Side-chain recognition between a minibinder and dihydrofolate reductase

The target was dihydrofolate reductase from Desulfobulbaceae.

Target sequence: MEIILIAAMAANRVIGHNNTIPWDIPGEQTRFKEITMGHSLIMGRKTWESIGRPLPGRRNIVVTRNRDYRAPGAETVHSLDEALELCRSDRAARVFVIGGEQLYRLALPLAHTLILTVLDRSYPGDTSFPPFSEEEFQLKGSVEVAAVQPYTIQTWQRR

Starting binder sequence: SPEEDRLEYAVFKLFQEIIRLGRATGNKEAEAQNEALREELGANPGMPDREILRKYRAVRDLALQ

All structures and effects on binding described here came from a prediction model, not from laboratory tests.

Round 1 made the binder replacements Arg23→Ser and Arg38→Asp. Arg23, in helix 1, had hydrogen-bonded to the backbone of target Asn18, and Arg38, in helix 2, to that of target Trp48 and Glu49. The prediction flagged a large loss of affinity, and the starting design remained the baseline. The variant could not be placed reliably on the target. Both new side chains probably lacked the necessary reach, and aspartate brought negative charge toward target Glu49.

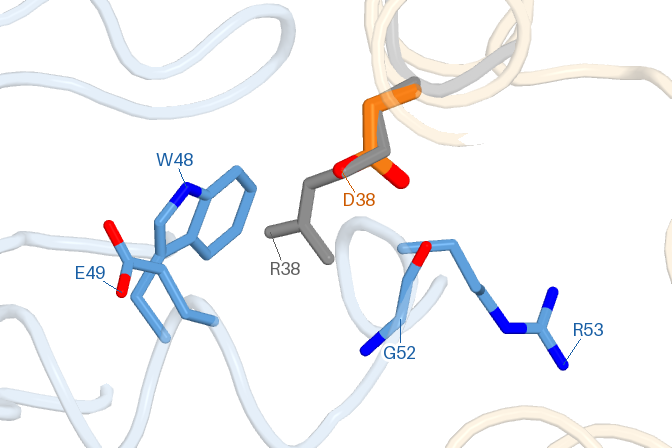
Arg38→Asp laid onto the earlier design's pose near target Trp48 and Glu49, with the old side chain gray, the new one orange and target residues blue. In every panel, a dashed line is a polar contact in that particular model; a bond that most other predictions lack is treated as absent in the text.

Round 2 combined Asp5→Gly and Glu8→Asp in helix 1, where both original residues formed salt bridges with target Lys33. Set against the baseline, the variant was a much weaker predicted binder. Its position on the target was uncertain. Removing one carboxylate and shortening the other may have loosened the hold on the lysine, and glycine also tends to destabilize helices.

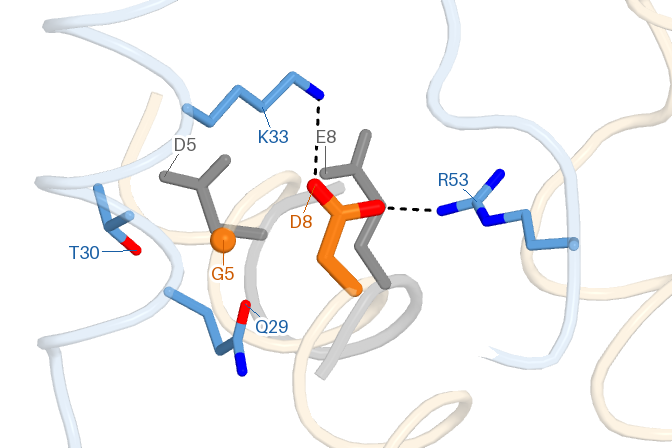
Asp5→Gly and Glu8→Asp with target Thr30 and Lys33.

Round 3 paired Val11→Trp with Arg38→Thr. Val11 had grazed target Arg53, while Arg38 lay against target Glu49 and Gly52 and donated its backbone hydrogen bonds. Computed affinity decreased sharply. No dependable binding mode emerged. Threonine was probably too short to stand in for arginine, although crowding by the tryptophan was also possible.

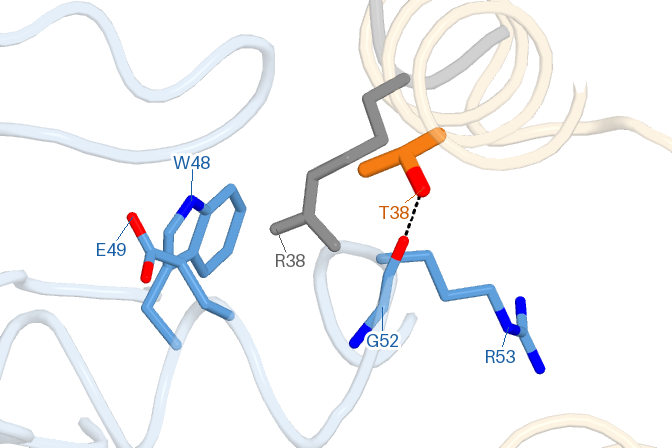
Arg38→Thr with target Trp48, Glu49 and Gly52.

Round 4 introduced Phe12→Val, Gly42→Ala and Ile52→Ser, one in each binder helix. Phe12 had rested on target Ile21 and Ile51, Gly42 had brushed target Pro72 and Gly73, and Ile52 had just reached target Arg53. Modelled binding was greatly diminished. The model settled on no trustworthy complex. Losing the ring from a hydrophobic patch was a plausible cause, but could not be separated from the other changes.

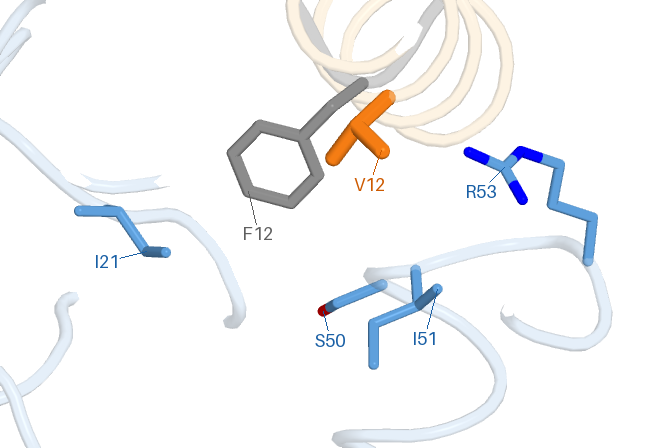
Phe12→Val with target Ile21 and Ile51.

Round 5 evaluated Leu41→Ile, at a helix 2 position that leaned on target Arg53. The computed verdict was strongly favorable, and the variant became the baseline. Isoleucine kept that contact, while binder Val11 settled against the same arginine and binder Glu8 gained a salt bridge with target Arg58. Since the two isomers differ only in branching, the benefit probably came from shape, which may have seated the neighboring helix better.

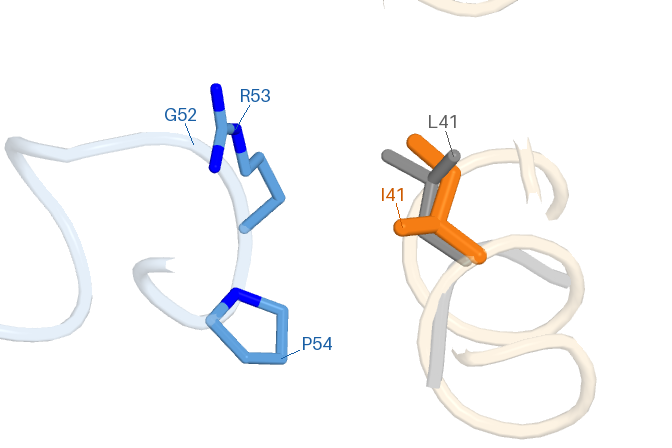
Leu41→Ile with target Gly52, Arg53 and Pro54.

Round 6 examined Gln16→Glu in helix 1. The glutamine had lain against target Thr20 and hydrogen-bonded to the backbone of target Ile21 and Ser50. The predicted result was a large loss relative to the baseline. Glutamate only skimmed target Ile21, and binder Val11, Phe12 and Ile19 each gave up a contact, though Phe12 gained target Gln29. An amide can donate hydrogen bonds to backbone carbonyls and a carboxylate cannot, which likely explained the cost of so similar a shape.

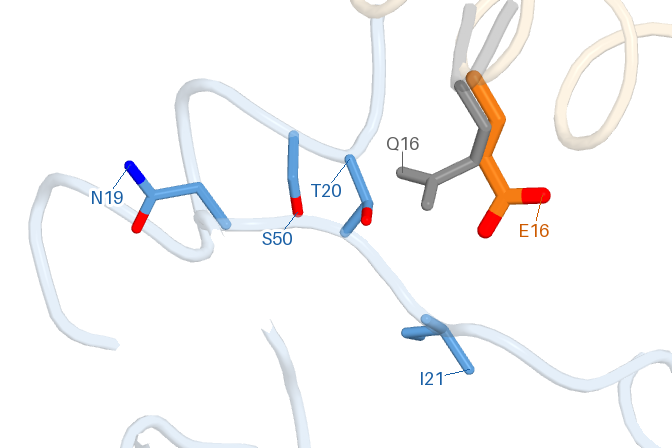
Gln16→Glu with target Thr20, Ile21 and Ser50.

Round 7 brought together Glu8→Lys, Phe15→Ile and Arg23→Pro. Glu8 had paired with target Lys33 and Arg58, Phe15 had covered target Ser50 through Gly52, and Arg23 had bonded to target Asn18. The model signaled a steep fall in affinity. It left the binder's placement unresolved. Charge reversal beside basic residues, loss of a flat ring and a proline in a helix were each possible causes.

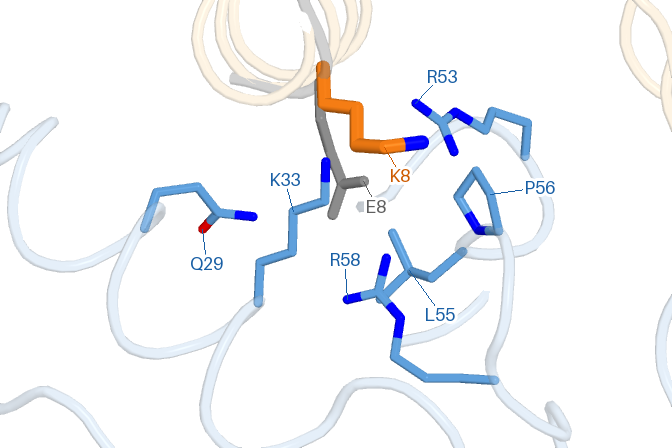
Glu8→Lys laid onto the earlier design's pose near target Lys33 and Arg58.

Round 8 tested Glu39→Ala, Ile41→Met and Ile52→Tyr. Glu39 had formed a salt bridge with target Arg70 and touched target Pro72; Ile41 met target Arg53 closely, and Ile52 only lightly. Compared with the baseline, this variant was expected to bind far more weakly. No credible arrangement was found. The lost charge or the altered shapes around target Arg53 may have been responsible.

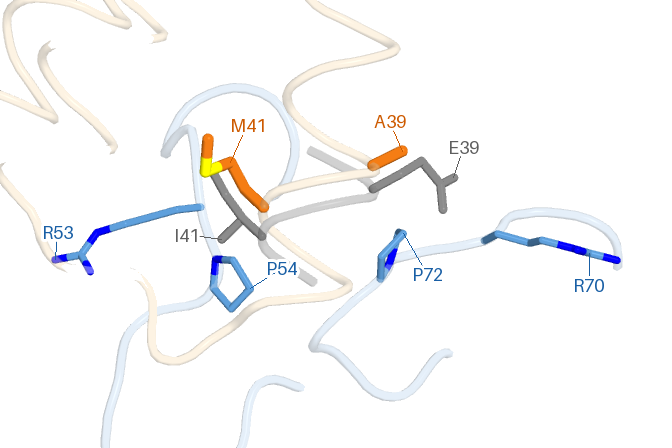
Ile41→Met and Glu39→Ala with target Arg53, Arg70 and Pro72.

Round 9 joined Glu4→Gly to Gly42→His. Both original residues made only glancing contact, Glu4 with target Lys33 and Gly42 with target Pro72 and Gly73. Predicted affinity dropped markedly. Gly4 had no lasting partner, whereas His42 pressed against target Trp48, Gly52, Arg53, Pro54 and Pro72. Binder Arg38 lost its bond to target Glu49 and gained one to target Ile51, and binder Val11 left target Arg53. Despite its many contacts, the histidine may have disturbed its neighbors, though the new glycine could also have weakened helix 1.

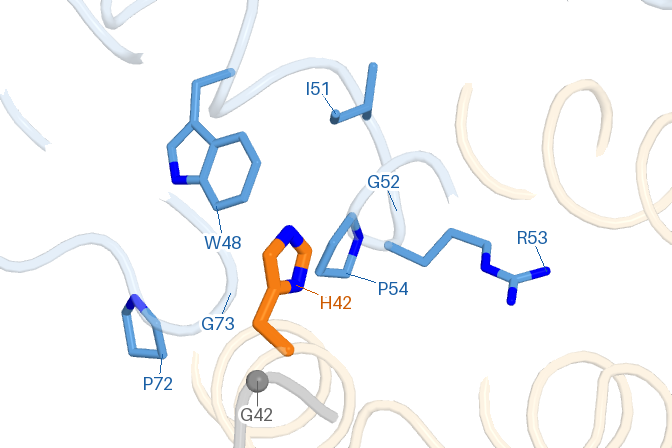
Gly42→His with target Trp48, Gly52, Arg53, Pro54 and Pro72.

Round 10 made Glu8→Met and Arg38→Gln, replacing the partner of target Lys33 and Arg58 and the donor to the backbone of target Trp48 and Glu49. Binding was severely reduced in the model. The complex had no well-defined geometry. Both replacements kept fairly long side chains but removed a charge, suggesting that length alone was insufficient at one or both sites.

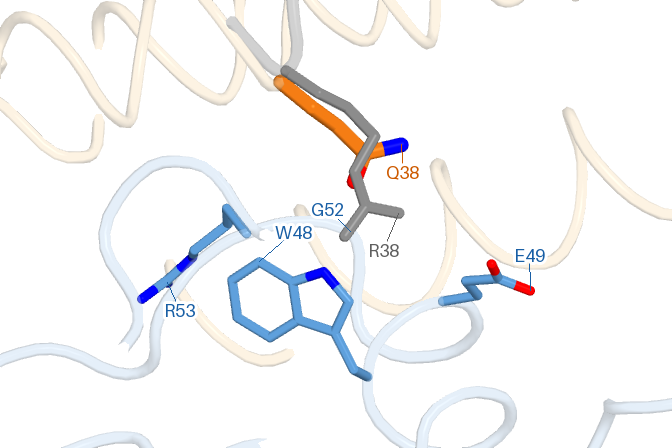
Arg38→Gln laid onto the earlier design's pose near target Trp48 and Glu49.

Round 11 assessed Arg23→Gln alone, at the residue that touched and hydrogen-bonded to target Asn18. The predicted effect was neutral, and the baseline was kept. Glutamine bonded to the backbone of the same asparagine, so a positive charge appeared unnecessary there.

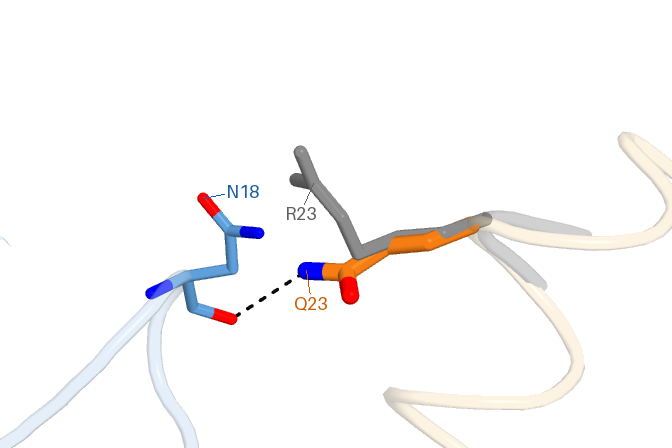
Arg23→Gln with target Asn18.

Round 12 examined Lys13→Arg and Phe15→His in helix 1. Lys13 had hardly reached target Trp23 and Asp24, and Phe15 had lain across target Ser50, Ile51 and Gly52. The computed result was a gain over the baseline, and both replacements were carried forward. Arg13 bonded to the backbone of target Trp23 and rested on target Asp24, while His15 bonded to the backbone of target Ser50 and stayed against target Gly52. Binder Tyr9 and Gly42 gained bonds to the backbone of target Ile25 and Gly73, respectively, and binder Asp5 no longer sat near the like charge of target Glu34. These gains apparently outweighed the loss of binder Glu8's bridge to target Arg58 and binder Arg38's bond to target Trp48. Both new side chains suited exposed backbone, but neither could be credited alone.

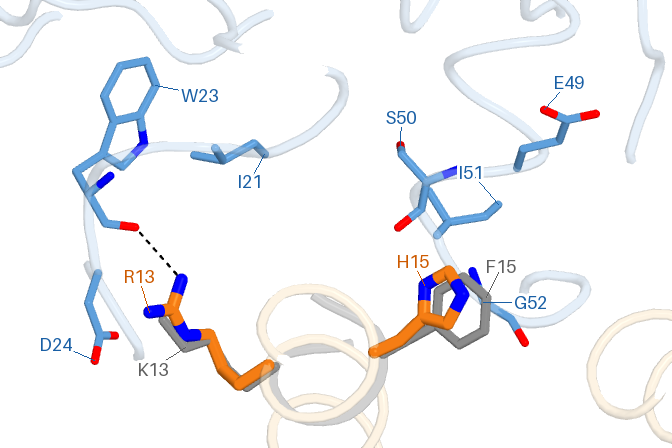
Phe15→His and Lys13→Arg with target Trp23, Asp24, Ser50 and Gly52.

Round 13 paired Ile18→Val with Arg23→Gln. Ile18 had no persistent target contact, and Arg23 lay beside target Asn18. The prediction indicated essentially no change in affinity, so neither was retained. Val18 also stayed clear of the target, and Gln23 again found the asparagine's backbone, consistent with round 11.

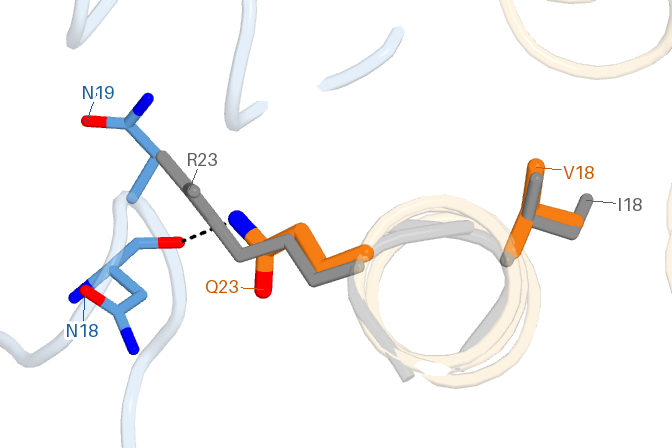
Arg23→Gln and Ile18→Val with target Asn18 and Asn19.

Round 14 combined Gly22→Ile in helix 1 with Glu35→Ala and Glu39→Asp in helix 2. Only Glu39 had made steady contact, by then with target Pro72 alone. The variant was a stronger predicted binder than the baseline and took its place. Asp39 kept the proline contact, and Ile22 and Ala35 remained off the target. Binder Arg38 gained contact with target Trp48, while binder Phe12 lost target Ile51. These shifts did not clearly explain the improvement; more stable binder helices were one possibility.

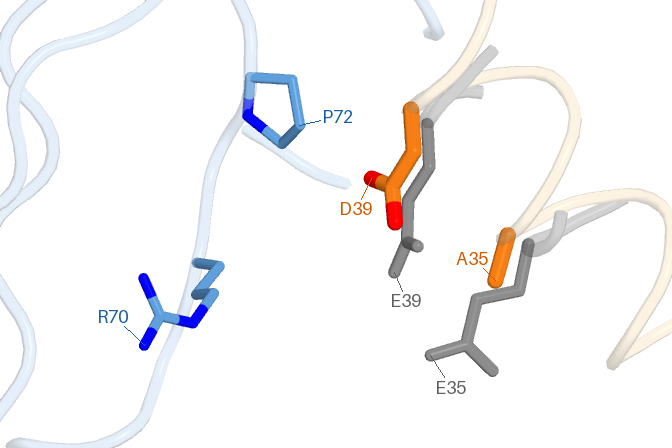
Glu39→Asp and Glu35→Ala with target Arg70 and Pro72.

Round 15 tried Ala43→Leu, at a helix 2 residue on the fringe of target Pro72. Modelled affinity was maintained, and the baseline stood. Leucine made fuller contact with the proline, and binder Arg38 gained a salt bridge with target Glu49. This edge of the interface seemed to accept bulk without rewarding it.

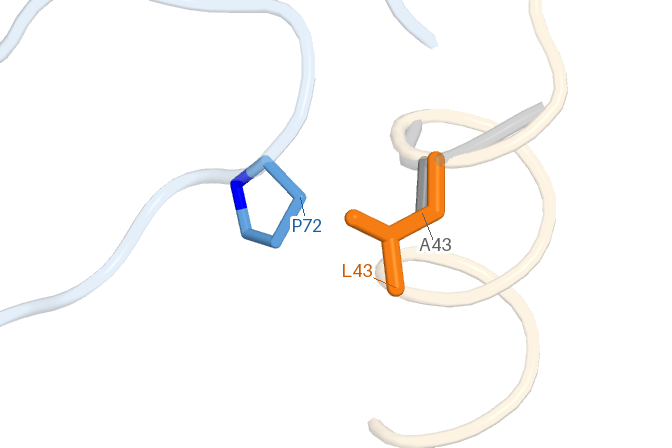
Ala43→Leu with target Pro72.

Round 16 made Ile19→Thr in helix 1, where the isoleucine touched target Thr20 and Ser50. Predicted binding was preserved, leaving the baseline unchanged. Threonine held only the Thr20 contact, which suggested that a smaller branched residue sufficed between these polar partners.

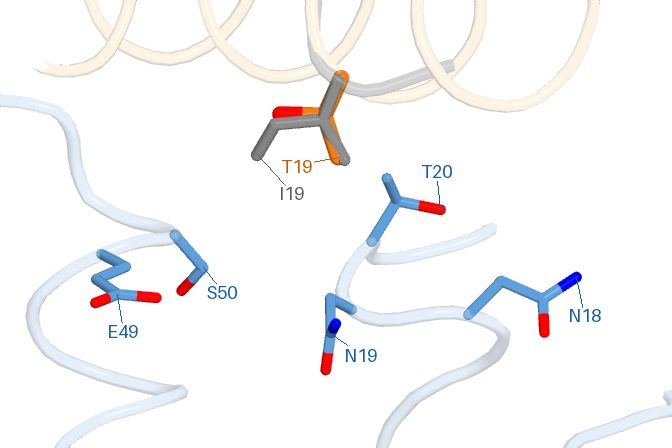
Ile19→Thr with target Thr20 and Ser50.

Round 17 evaluated Val11→Phe, Ile41→Glu and Ala43→Leu. Ile41 had rested on target Arg53, which Val11 only brushed, and Ala43 had bordered target Pro72. The computed verdict was strongly unfavorable. Phe11 and Glu41 both met the arginine, the glutamate through a salt bridge, and Leu43 met the proline. However, binder Arg13 and His15 lost their bonds to the target backbone, and binder Glu8 traded target Lys33 for Arg58. Because Leu43 had been neutral alone, the changes around target Arg53 were the likelier cause, perhaps by shifting helix 1.

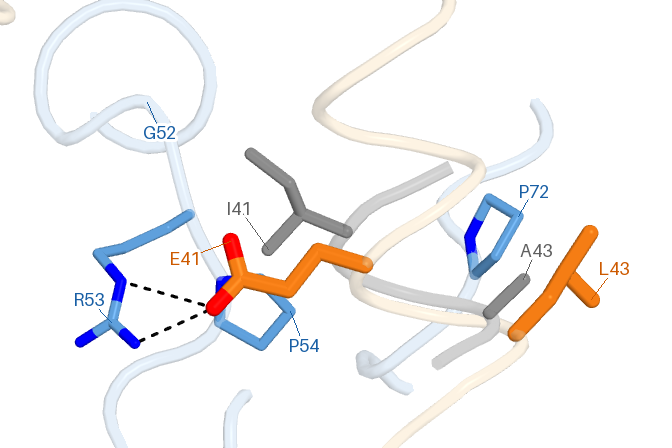
Ile41→Glu and Ala43→Leu with target Arg53, Pro54 and Pro72.

Round 18 examined Glu8→Asn, Arg23→Leu and Gly42→Ala. Glu8 had paired with target Lys33, Arg23 had bonded to target Asn18, and Gly42 had lightly met target Pro54, Pro72 and Gly73. The model returned a large loss against the baseline. Asn8 bonded to target Arg53 instead, Leu23 touched the asparagine without a hydrogen bond, and Ala42 pressed on both prolines. Hydrogen bonds gained elsewhere apparently failed to offset the lost polar contacts or the added bulk at binder position 42.

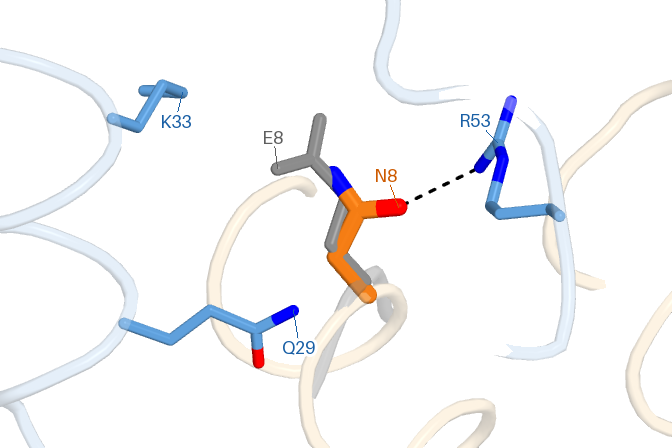
Glu8→Asn with target Gln29, Lys33 and Arg53.

Round 19 introduced Tyr9→Phe, Phe12→Leu and Ile41→Leu. Tyr9 had bonded to target Asp24 and the backbone of Ile25 while lying on Pro26 and Gln29. Phe12 had covered target Ile21 and Gln29, and Ile41 had met target Arg53. The prediction flagged a large drop in affinity. Without the hydroxyl, Phe9 kept only target Gln29; Leu12 moved to target Ile51, and Leu41 stayed on the arginine. Undoing the replacement from round 5 probably contributed, as may the lost hydrogen bonds and ring.

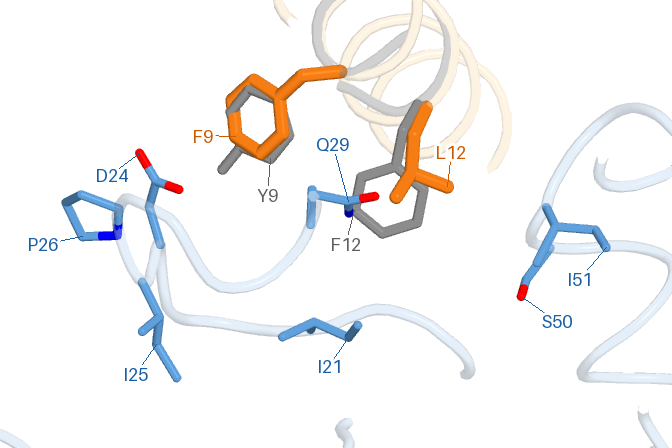
Tyr9→Phe and Phe12→Leu with target Ile21, Asp24, Ile25, Gln29 and Ile51.

The best design was the baseline from round 14, carrying Lys13→Arg, Phe15→His, Gly22→Ile, Glu35→Ala, Glu39→Asp and Leu41→Ile. It was predicted to bind far better than the starting design, with a confidently modelled interface.

Final binder sequence: SPEEDRLEYAVFRLHQEIIRLIRATGNKEAEAQNAALRDEIGANPGMPDREILRKYRAVRDLALQ

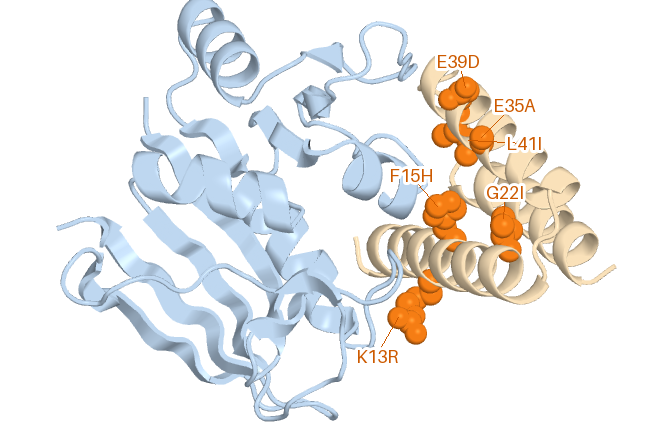
The final complex, with the target pale blue, the binder pale orange and side chains that differ from the start as orange spheres.

Overall, the predictions favored a helix 1 that offered hydrogen-bond donors to the target's exposed backbone: binder Tyr9 to target Ile25, Arg13 to Trp23, His15 to Ser50, and Gln16 to Ile21 and Ser50. They also favored acidic binder residues 5 and 8 facing target Lys33, an aromatic residue 12 over target Ile21, and a long, basic residue 38 beside target Trp48 and Glu49. Target Arg53 was best served by isoleucine at binder position 41, with binder Asp49 supplying the countercharge and binder Tyr56 bonding to neighboring target Gly52. The binder tolerated threonine at 19, glutamine at 23 and leucine at 43.

The clearest single-replacement evidence favored isoleucine over leucine at binder position 41 and warned against a carboxylate at 16. The predictions also discouraged replacing binder Glu8 or Arg38, shrinking Phe12, and enlarging Val11 or Gly42, although those changes were only tried in combinations. Additional contacts alone did not ensure better predicted binding, particularly when existing hydrogen bonds to the target backbone were displaced.